Our target is regulatory protein RecX from a Lachnospiraceae bacterium: MEELTRAKKRALYLLTDQDRTEKQLREKLEKTGYSGQVIEETIEYVRSFGYIDDLRYSVRYIEYYRSKKSAKRLRYDLLKKGVPADVIDSAFEEAGEWDERDQIRTLAEKKLSGKDMSDPKTYGKVANFLAGRGYRGDDIASVMREIFS

We start from this antibody Fv, with every chain numbered sequentially: VH: DVQLQESGPSLVKPSQTLSLTCSVTGDSITKNLTSWIRKFPGNRLEYMGYVLASGIKEYNPSLKSRISITRDTSKNQYYLDLNSVTTEDTATYYCANNPFVYWGQGTLVTVSA VL: DIVLTQSPATLSVTPGNSVSLSCRASQSILIPLHWYQQKSHESPRLLIKYSSERLSGIPSRFRGRGRGTRFRLSINSVETEDFGMYFCQQNFSLHLTFGGGTKLEIK

The two are predicted to dock like this:
């Protein structure tokens, strides 16, 4: 009882400090040394009262980073943070659609700033940069064709 | 839409057990915290207890010796039993879910000889 | 037990004016304080969770603030539909408690 009360207070403190996924909170409580049963009861408590919510976390993460990361990268990040795949799918549906071609254009134009566009290597270097960021090849080609037209 | 409905007797005699049912539609009671709250004459609210999705229960310490909250997941209902009632248990009883977003309409229970 | 003390017990206001309701906790709680409205013959309605987050559909004239032991609910430009009881509630400890309520009534 006293250990559970302390674990709940610790969890609330950690959640006030920053947004966390359920997996991230569990790991923090494990490092503090609470028993497995106390940890699971604490997680259920904070989830039941809405202090932690992997769907809410994922929507906020997508909305904040979609201007800088591809949808593919966002999904990978959330999987690493311990968010289940079906929750991630729901989060993308809630965040709504956006056109990644606008992001690709912005990044491409920034990367092309000051470059010699007649240099045959310039296209490939920028395209490889965008591919490394996780954007789809078709989208990259479409935007780059428009820029180099 | 989630809807909750309290049901049970409106009159209970002192020393008897008050038994109420909360029927839930629109979501499963095993997905969210379910709870009982009561409002006394004079507008004072008191939480009575809750059941987590796992079935773990927490009761108000002042009631712990005489309260039981149970559930039937196949009927999507949960139940309040309050033993050894007195006139001081006269109140409007509410059930709530998710955790206090959805409330029943409340049922007045009078404890009188 | 964490005791929540609400003041004033009754607040009389002319529609259009602004009010502030107080909730004081007997010991420090982080931000798990919630505000409810209850009108006559209705169930309680959650307005504000976690001290300051309005639920969807709650008018922006309702604002919650505070941490630690002192919390406030402000209603800017009170409307006739706002009259009723207001309760604060905490779930920082294992046994949840409500404040005694503030009645907001027409002056």
């Amino acid at each position: 009882m006293e250990e559970l009360t302390r674990a709940k207070k610790r969890a609330l403190y950690l959640l006030t400090d920053q947004d966390r996924t359920e997996k991230q909170l569990r790991e923090k409580l494990e490092k503090t040394g609470y028993s497995g049963q106390v940890i699971e009861e604490t997680i259920e408590y904070v989830r039941s009262f809405g202090y932690i919510d992997d769907l809410r976390y994922s929507v906020r993460y997508i909305e904040y980073y979609r201007s800088k990361k591809s949808a593919k990268r966002l999904r990978y990040d959330l999987l690493k943070k311990g968010v289940p795949a079906d929750v991630i799918d729901s989060a993308f549906e809630e965040a709504g659609e956006w056109d990644e071609r606008d992001q690709i254009r912005t990044l491409a134009e920034k990367k092309l700033s000051g470059k010699d566009m007649s240099d045959p290597k310039t296209y490939g270097k920028v395209a490889n940069f965008l591919a490394g960021r996780g954007y789809r090849g078709d989208d990259i080609a479409s935007v780059m064709r428009e820029i180099f037209s | 839409d989630v809807q909750l409905q309290e049901s049970g007797p409106s009159l209970v005699k002192p020393s008897q057990t008050l038994s109420l049912t909360c029927s839930v539609t629109g979501d499963s009671i095993t997905k969210n915290l379910t709870s009982w709250i009561r409002k006394f004459p004079g507008n004072r609210l008191e939480y009575m207890g809750y059941v987590l999705a796992s079935g773990i229960k927490e009761y108000n310490p002042s009631l712990k010796s005489r309260i039981s909250i149970t559930r039937d997941t196949s009927k999507n209902q949960y139940y309040l039993d309050l033993n050894s009632v007195t006139t001081e248990d006269t109140a409007t009883y509410y059930c709530a879910n998710n955790p206090f977003v959805y409330w029943g309409q409340g049922t007045l229970v009078t404890v009188s000889a | 037990d964490i005791v929540l003390t609400q003041s004033p017990a009754t607040l009389s206001v002319t529609p259009g004016n602004s009010v502030s309701l107080s909730c004081r906790a007997s010991q420090s709680i982080l931000i798990p304080l919630h505000w409810y409205q209850q009108k006559s013959h209705e169930s309680p309605r959650l307005l504000i969770k976690y001290s300051s987050e309005r639920l969807s559909g709650i008018p922006s004239r309702f604002r919650g603030r505070g941490r630690g032991t002192r919390f406030r609910l402000s209603i800017n430009s009170v409307e006739t539909e706002d009259f009723g009881m207001y309760f604060c509630q905490q779930n920082f400890s294992l046994h949840l408690t409500f404040g005694g309520g503030t009645k907001l009534e027409i002056k």

All the structures and effects on binding here come from computation, not from experiment.

We begin with heavy I56→L + light P32→L + light L96→R, replacing residues that rest against target E41, Y51 and F49, respectively. The variant ranks far lower than the start, which remains our template. No reliable pose emerges, but an arginine's charge may sit poorly against the nonpolar ring of target F49.

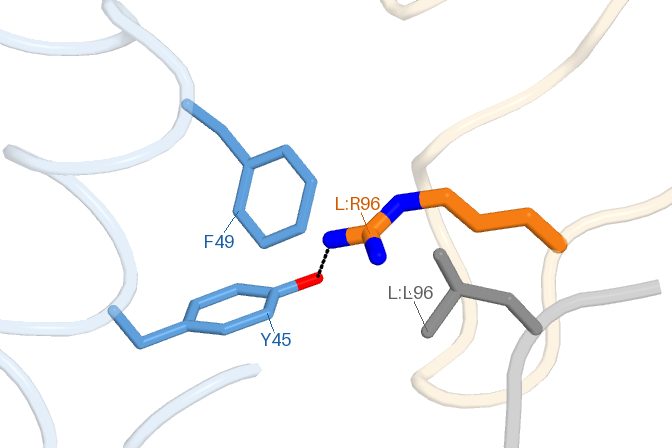
Light L96→R near target Y45 and F49, with the old side chain gray, the new one orange and target residues blue. Each close-up shows one of several predicted models, with close polar atoms joined by dashes; the discussion ignores those that don't recur across predictions.

Next is heavy I56→S + heavy K57→T. The isoleucine touches target E41, while the lysine has no lasting partner. The ranking hardly moves, and the template stays. Neither new residue holds a contact, so that isoleucine's packing probably contributes little.

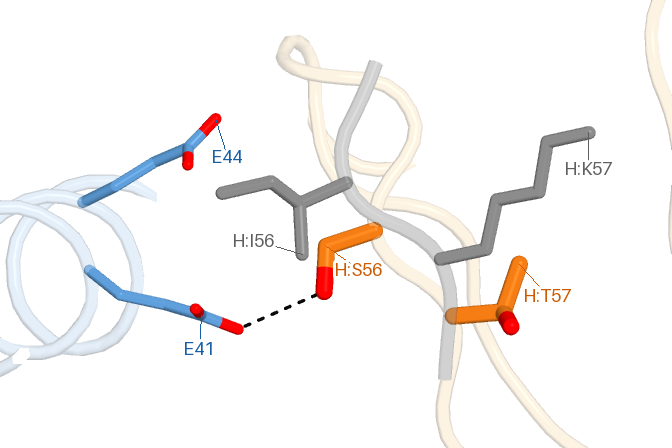
Heavy I56→S + heavy K57→T, with target E41 and E44.

Now take light P32→Y + light S93→D. The proline lies against target Y51, and the serine grazes target Y45. This variant ranks far higher and becomes the template. The tyrosine packs against target L12 and Y51 and hydrogen-bonds to the L12 backbone, while the aspartate forms a salt bridge with target K9. Elsewhere, light R67 pairs with target D17, and heavy E58 loses its bridge to target K8. Both fuller packing and the new charge pairs plausibly help, though we can't separate them.

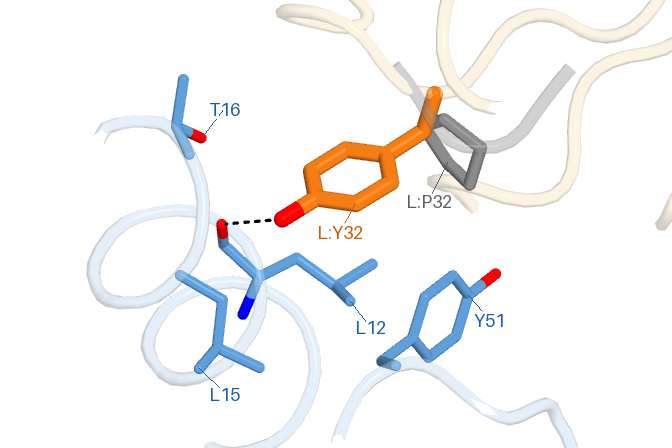
Light P32→Y, with target L12, L15, T16 and Y51.

On that template comes heavy L52→I + heavy P99→R + light D93→E, at positions contacting target E44, F49 and K9. It ranks about level and isn't kept. The arginine reaches target D53 and the backbone of R47, the isoleucine adds target S48, and the glutamate keeps the bridge to K9. The added contacts bring no predicted gain, perhaps because pulling charged groups out of water has a cost.

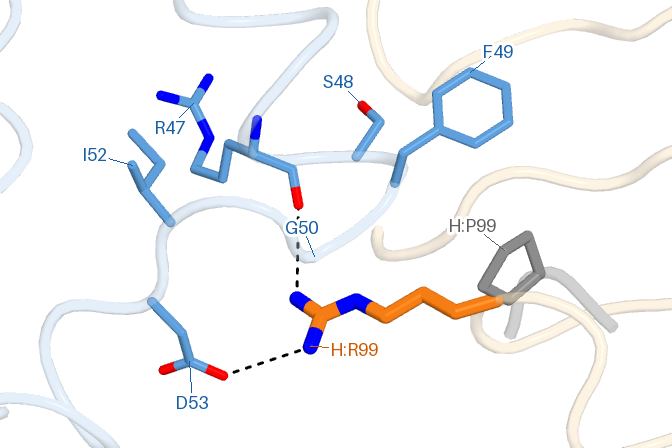
Heavy P99→R, with target R47, F49, G50 and D53.

Consider heavy F100→G + light Y32→I + light N91→Y. The phenylalanine brushes target F49, the tyrosine holds target L12 and Y51, and the asparagine hydrogen-bonds to target Y45 and Y51. The result ranks far lower, with no trustworthy pose to inspect. One suspect is the isoleucine, whose side chain cannot make the tyrosine's hydrogen bond.

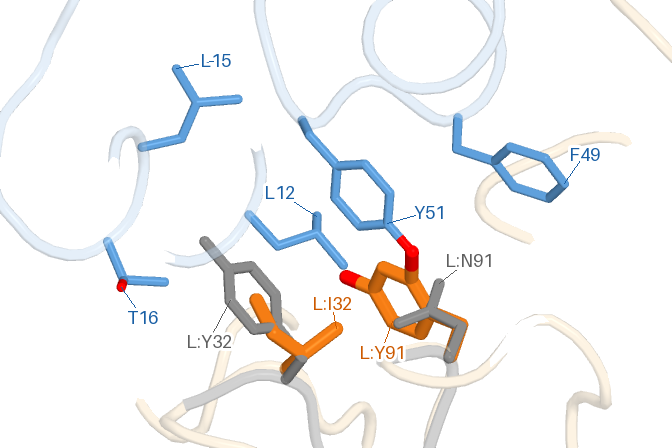
Light N91→Y + light Y32→I, with target L12, T16, F49 and Y51.

What about three methionines, heavy L52→M + light Y32→M + light N91→M? The leucine packs against target E44, and both light residues meet target Y51. This ranks far lower than the template. All three methionines find packing partners, but the side-chain hydrogen bonds to target L12 and Y51 vanish, as do the salt bridges to target K9 and D17. Packing apparently can't cover those combined losses.

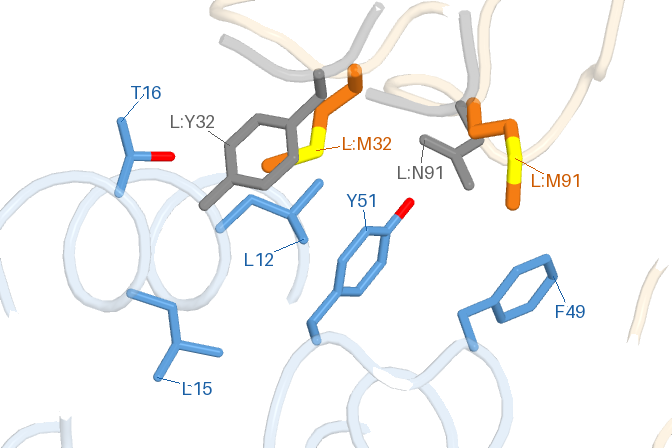
Light N91→M + light Y32→M, with target L12, T16, F49 and Y51.

In heavy Y50→E + light N91→M + light L94→Y, the outgoing tyrosine touches target F49, the asparagine target Y45 and Y51, and the leucine target T5 and K8. Again we rank far lower. The glutamate puts a charge against target F49, and the new tyrosine only skims target T5 and Y45. Either could hurt, as could the methionine, although it packs against target F49 and Y51.

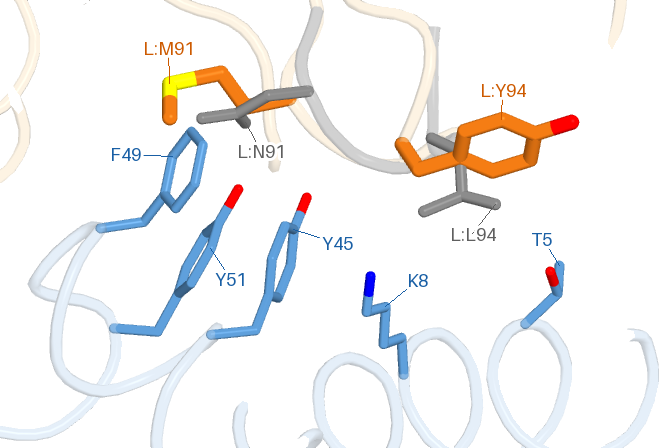
Light N91→M + light L94→Y, with target T5, K8, Y45, F49 and Y51.

We move to heavy L33→H + heavy F100→V + light L30→N. The heavy leucine covers target S48 and F49, the phenylalanine grazes F49, and the light leucine meets target Y13. This combination ranks far lower. The histidine keeps its partners, but the valine has none, and the asparagine trades target Y13 for T16. The bridge to target K9 also goes, so the damage may be spread across the interface.

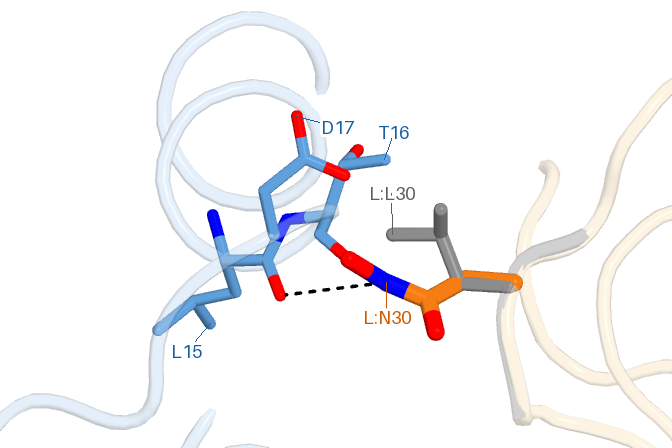
Light L30→N near target L15, T16 and D17, with the old binder overlaid on the new pose.

Light Y32→S + light D93→W replaces the ring on target L12 and Y51 and the charge paired with target K9. The pair ranks far lower and yields no dependable pose. Presumably serine is too short to stand in for the ring, and tryptophan cannot form a salt bridge.

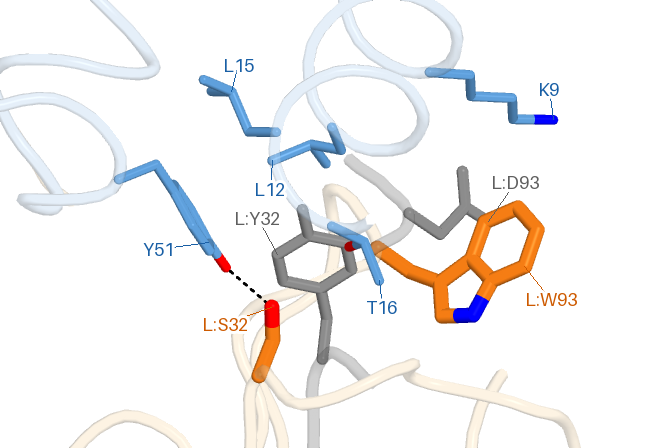
Light Y32→S + light D93→W, with target K9, L12, T16 and Y51.

Now try heavy L33→A + heavy I56→S + heavy N98→G. The leucine sits on target S48 and F49, the isoleucine brushes target E44, and the asparagine has no stable contact. It ranks higher, and all three mutations carry forward. The alanine still packs against target S48 and F49, the glycine now just reaches them, and the serine stays peripheral. Since that serine made little difference earlier, I suspect the smaller residues at heavy 33 and 98 let the target helix settle better.

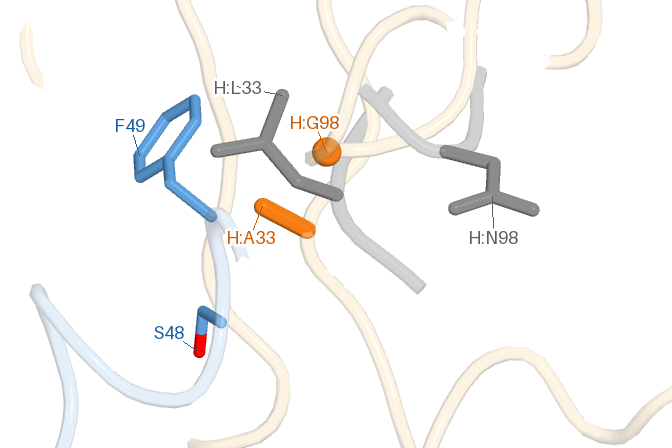
Heavy L33→A + heavy N98→G, with target S48 and F49.

Then comes heavy A53→P + light L55→V + light N91→I. The alanine skims target E44 and S48, the leucine has no regular partner, and the asparagine hydrogen-bonds to target Y51. This ranks higher and gives us a new template. The isoleucine keeps the backbone hydrogen bond and packing with target Y51 but gives up the side-chain bond, and contacts at the other two positions are unchanged. The contacts don't explain this gain.

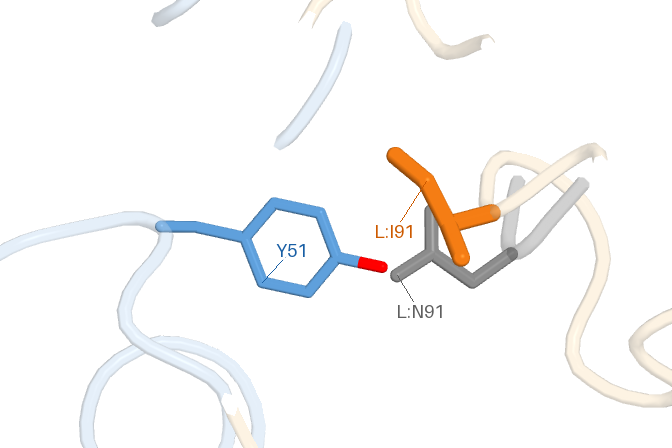
Light N91→I, with target Y51.

Take heavy L52→I + heavy G98→R + light Y50→M. The leucine spans target E44, Y45 and F49, the glycine grazes target S48 and F49, and the tyrosine leans on target Y51. The variant ranks lower. The methionine keeps Y51, but the isoleucine exchanges both target rings for S48, the arginine finds no partner, and heavy F100 slips off target F49. Thinner packing around those rings is a likely cause.

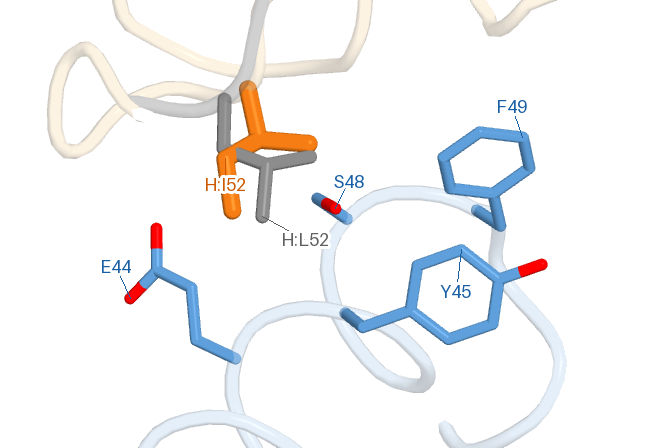
Heavy L52→I, with target E44, Y45, S48 and F49.

With heavy K31→T + light I91→Y, we replace a lysine just reaching target S48 and an isoleucine against target Y51. This also ranks lower. The threonine makes no lasting contact, while the tyrosine keeps the isoleucine's interactions. Its bulk may fit less well, but the contacts offer no clear reason.

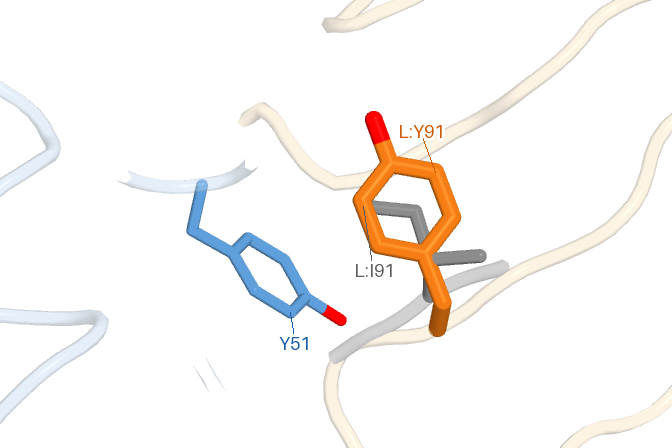
Light I91→Y, with target Y51.

How about heavy G98→L + light Y50→N? The glycine lightly touches target S48 and F49, and the tyrosine packs against target Y51. It ranks lower than the template. The leucine now packs against target S48 and F49, but heavy A33 loses both, including a backbone hydrogen bond to S48. The asparagine hardly reaches target Y51. The leucine may be crowding out its neighbour, and losing the ring may add to the cost.

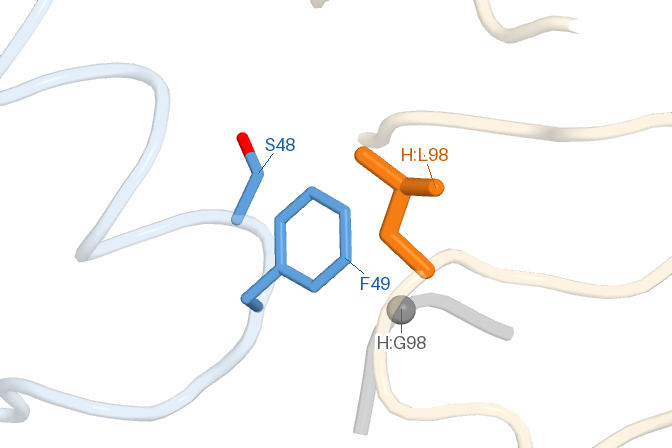
Heavy G98→L, with target S48 and F49.

Now consider heavy Y50→F + heavy L52→K + light I31→H. Both heavy residues touch target Y45 and F49, the leucine also meets target E44, and the isoleucine rests on target T16. The variant ranks far lower. The phenylalanine and histidine keep those contacts. The lysine gains a salt bridge to target E44, but leaves the rings and approaches target K8, while light F92 loses target L12. Repulsion and lost packing probably outweigh the new bridge.

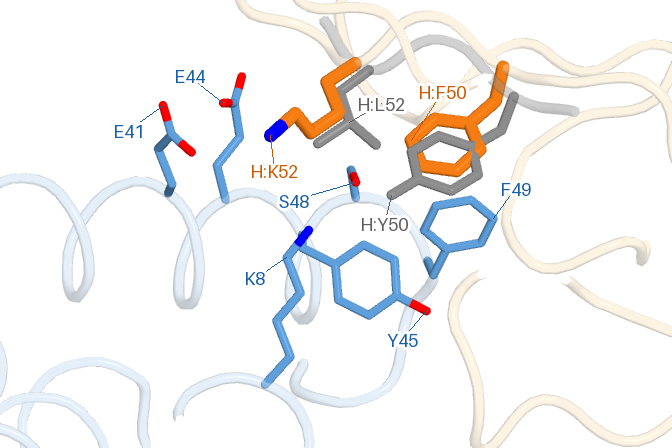
Heavy L52→K + heavy Y50→F, with target K8, E44, Y45 and F49.

So the best design carries heavy L33→A + A53→P + I56→S + N98→G and light P32→Y + L55→V + N91→I + S93→D. It ranks far higher than the start, with a confidently predicted interface.

Here is its sequence: VH: DVQLQESGPSLVKPSQTLSLTCSVTGDSITKNATSWIRKFPGNRLEYMGYVLPSGSKEYNPSLKSRISITRDTSKNQYYLDLNSVTTEDTATYYCANGPFVYWGQGTLVTVSA VL: DIVLTQSPATLSVTPGNSVSLSCRASQSILIYLHWYQQKSHESPRLLIKYSSERVSGIPSRFRGRGRGTRFRLSINSVETEDFGMYFCQQIFDLHLTFGGGTKLEIK

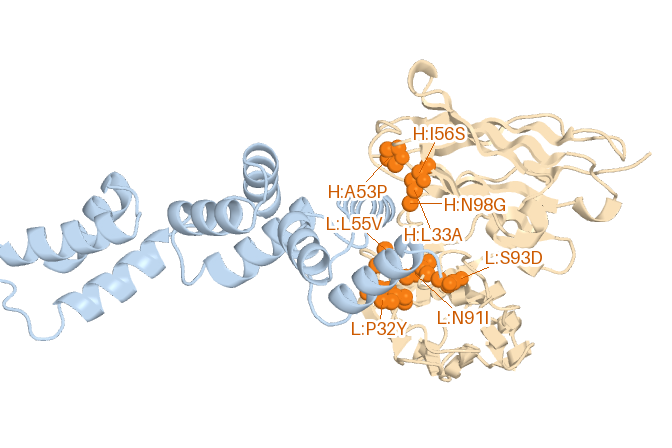
The final complex, with the target pale blue, the binder pale orange and side chains changed from the start as orange spheres.

What does this target want? The predictions favor nonpolar and aromatic packing around its Y45, F49 and Y51. Heavy Y50, L52, P99 and F100 gather around target F49, light L94 joins in on Y45, and light Y32, Y50 and I91 meet Y51. They favor tyrosine at light 32, which also hydrogen-bonds to target L12 and T16, and an acidic residue at light 93 facing target K9. Heavy 33 and 98 seem best kept small, leaving room for a backbone hydrogen bond to target S48. Around this core, heavy S54 hydrogen-bonds to target E44, and light R67 and E53 pair with target D17 and R60.

Because the mutations come in groups, the cautions are inferences too. The predictions favor avoiding charges at heavy 50, heavy 52 and light 96, bulk at heavy 98, tyrosine or methionine at light 91, and loss of the rings at light 32 and 50.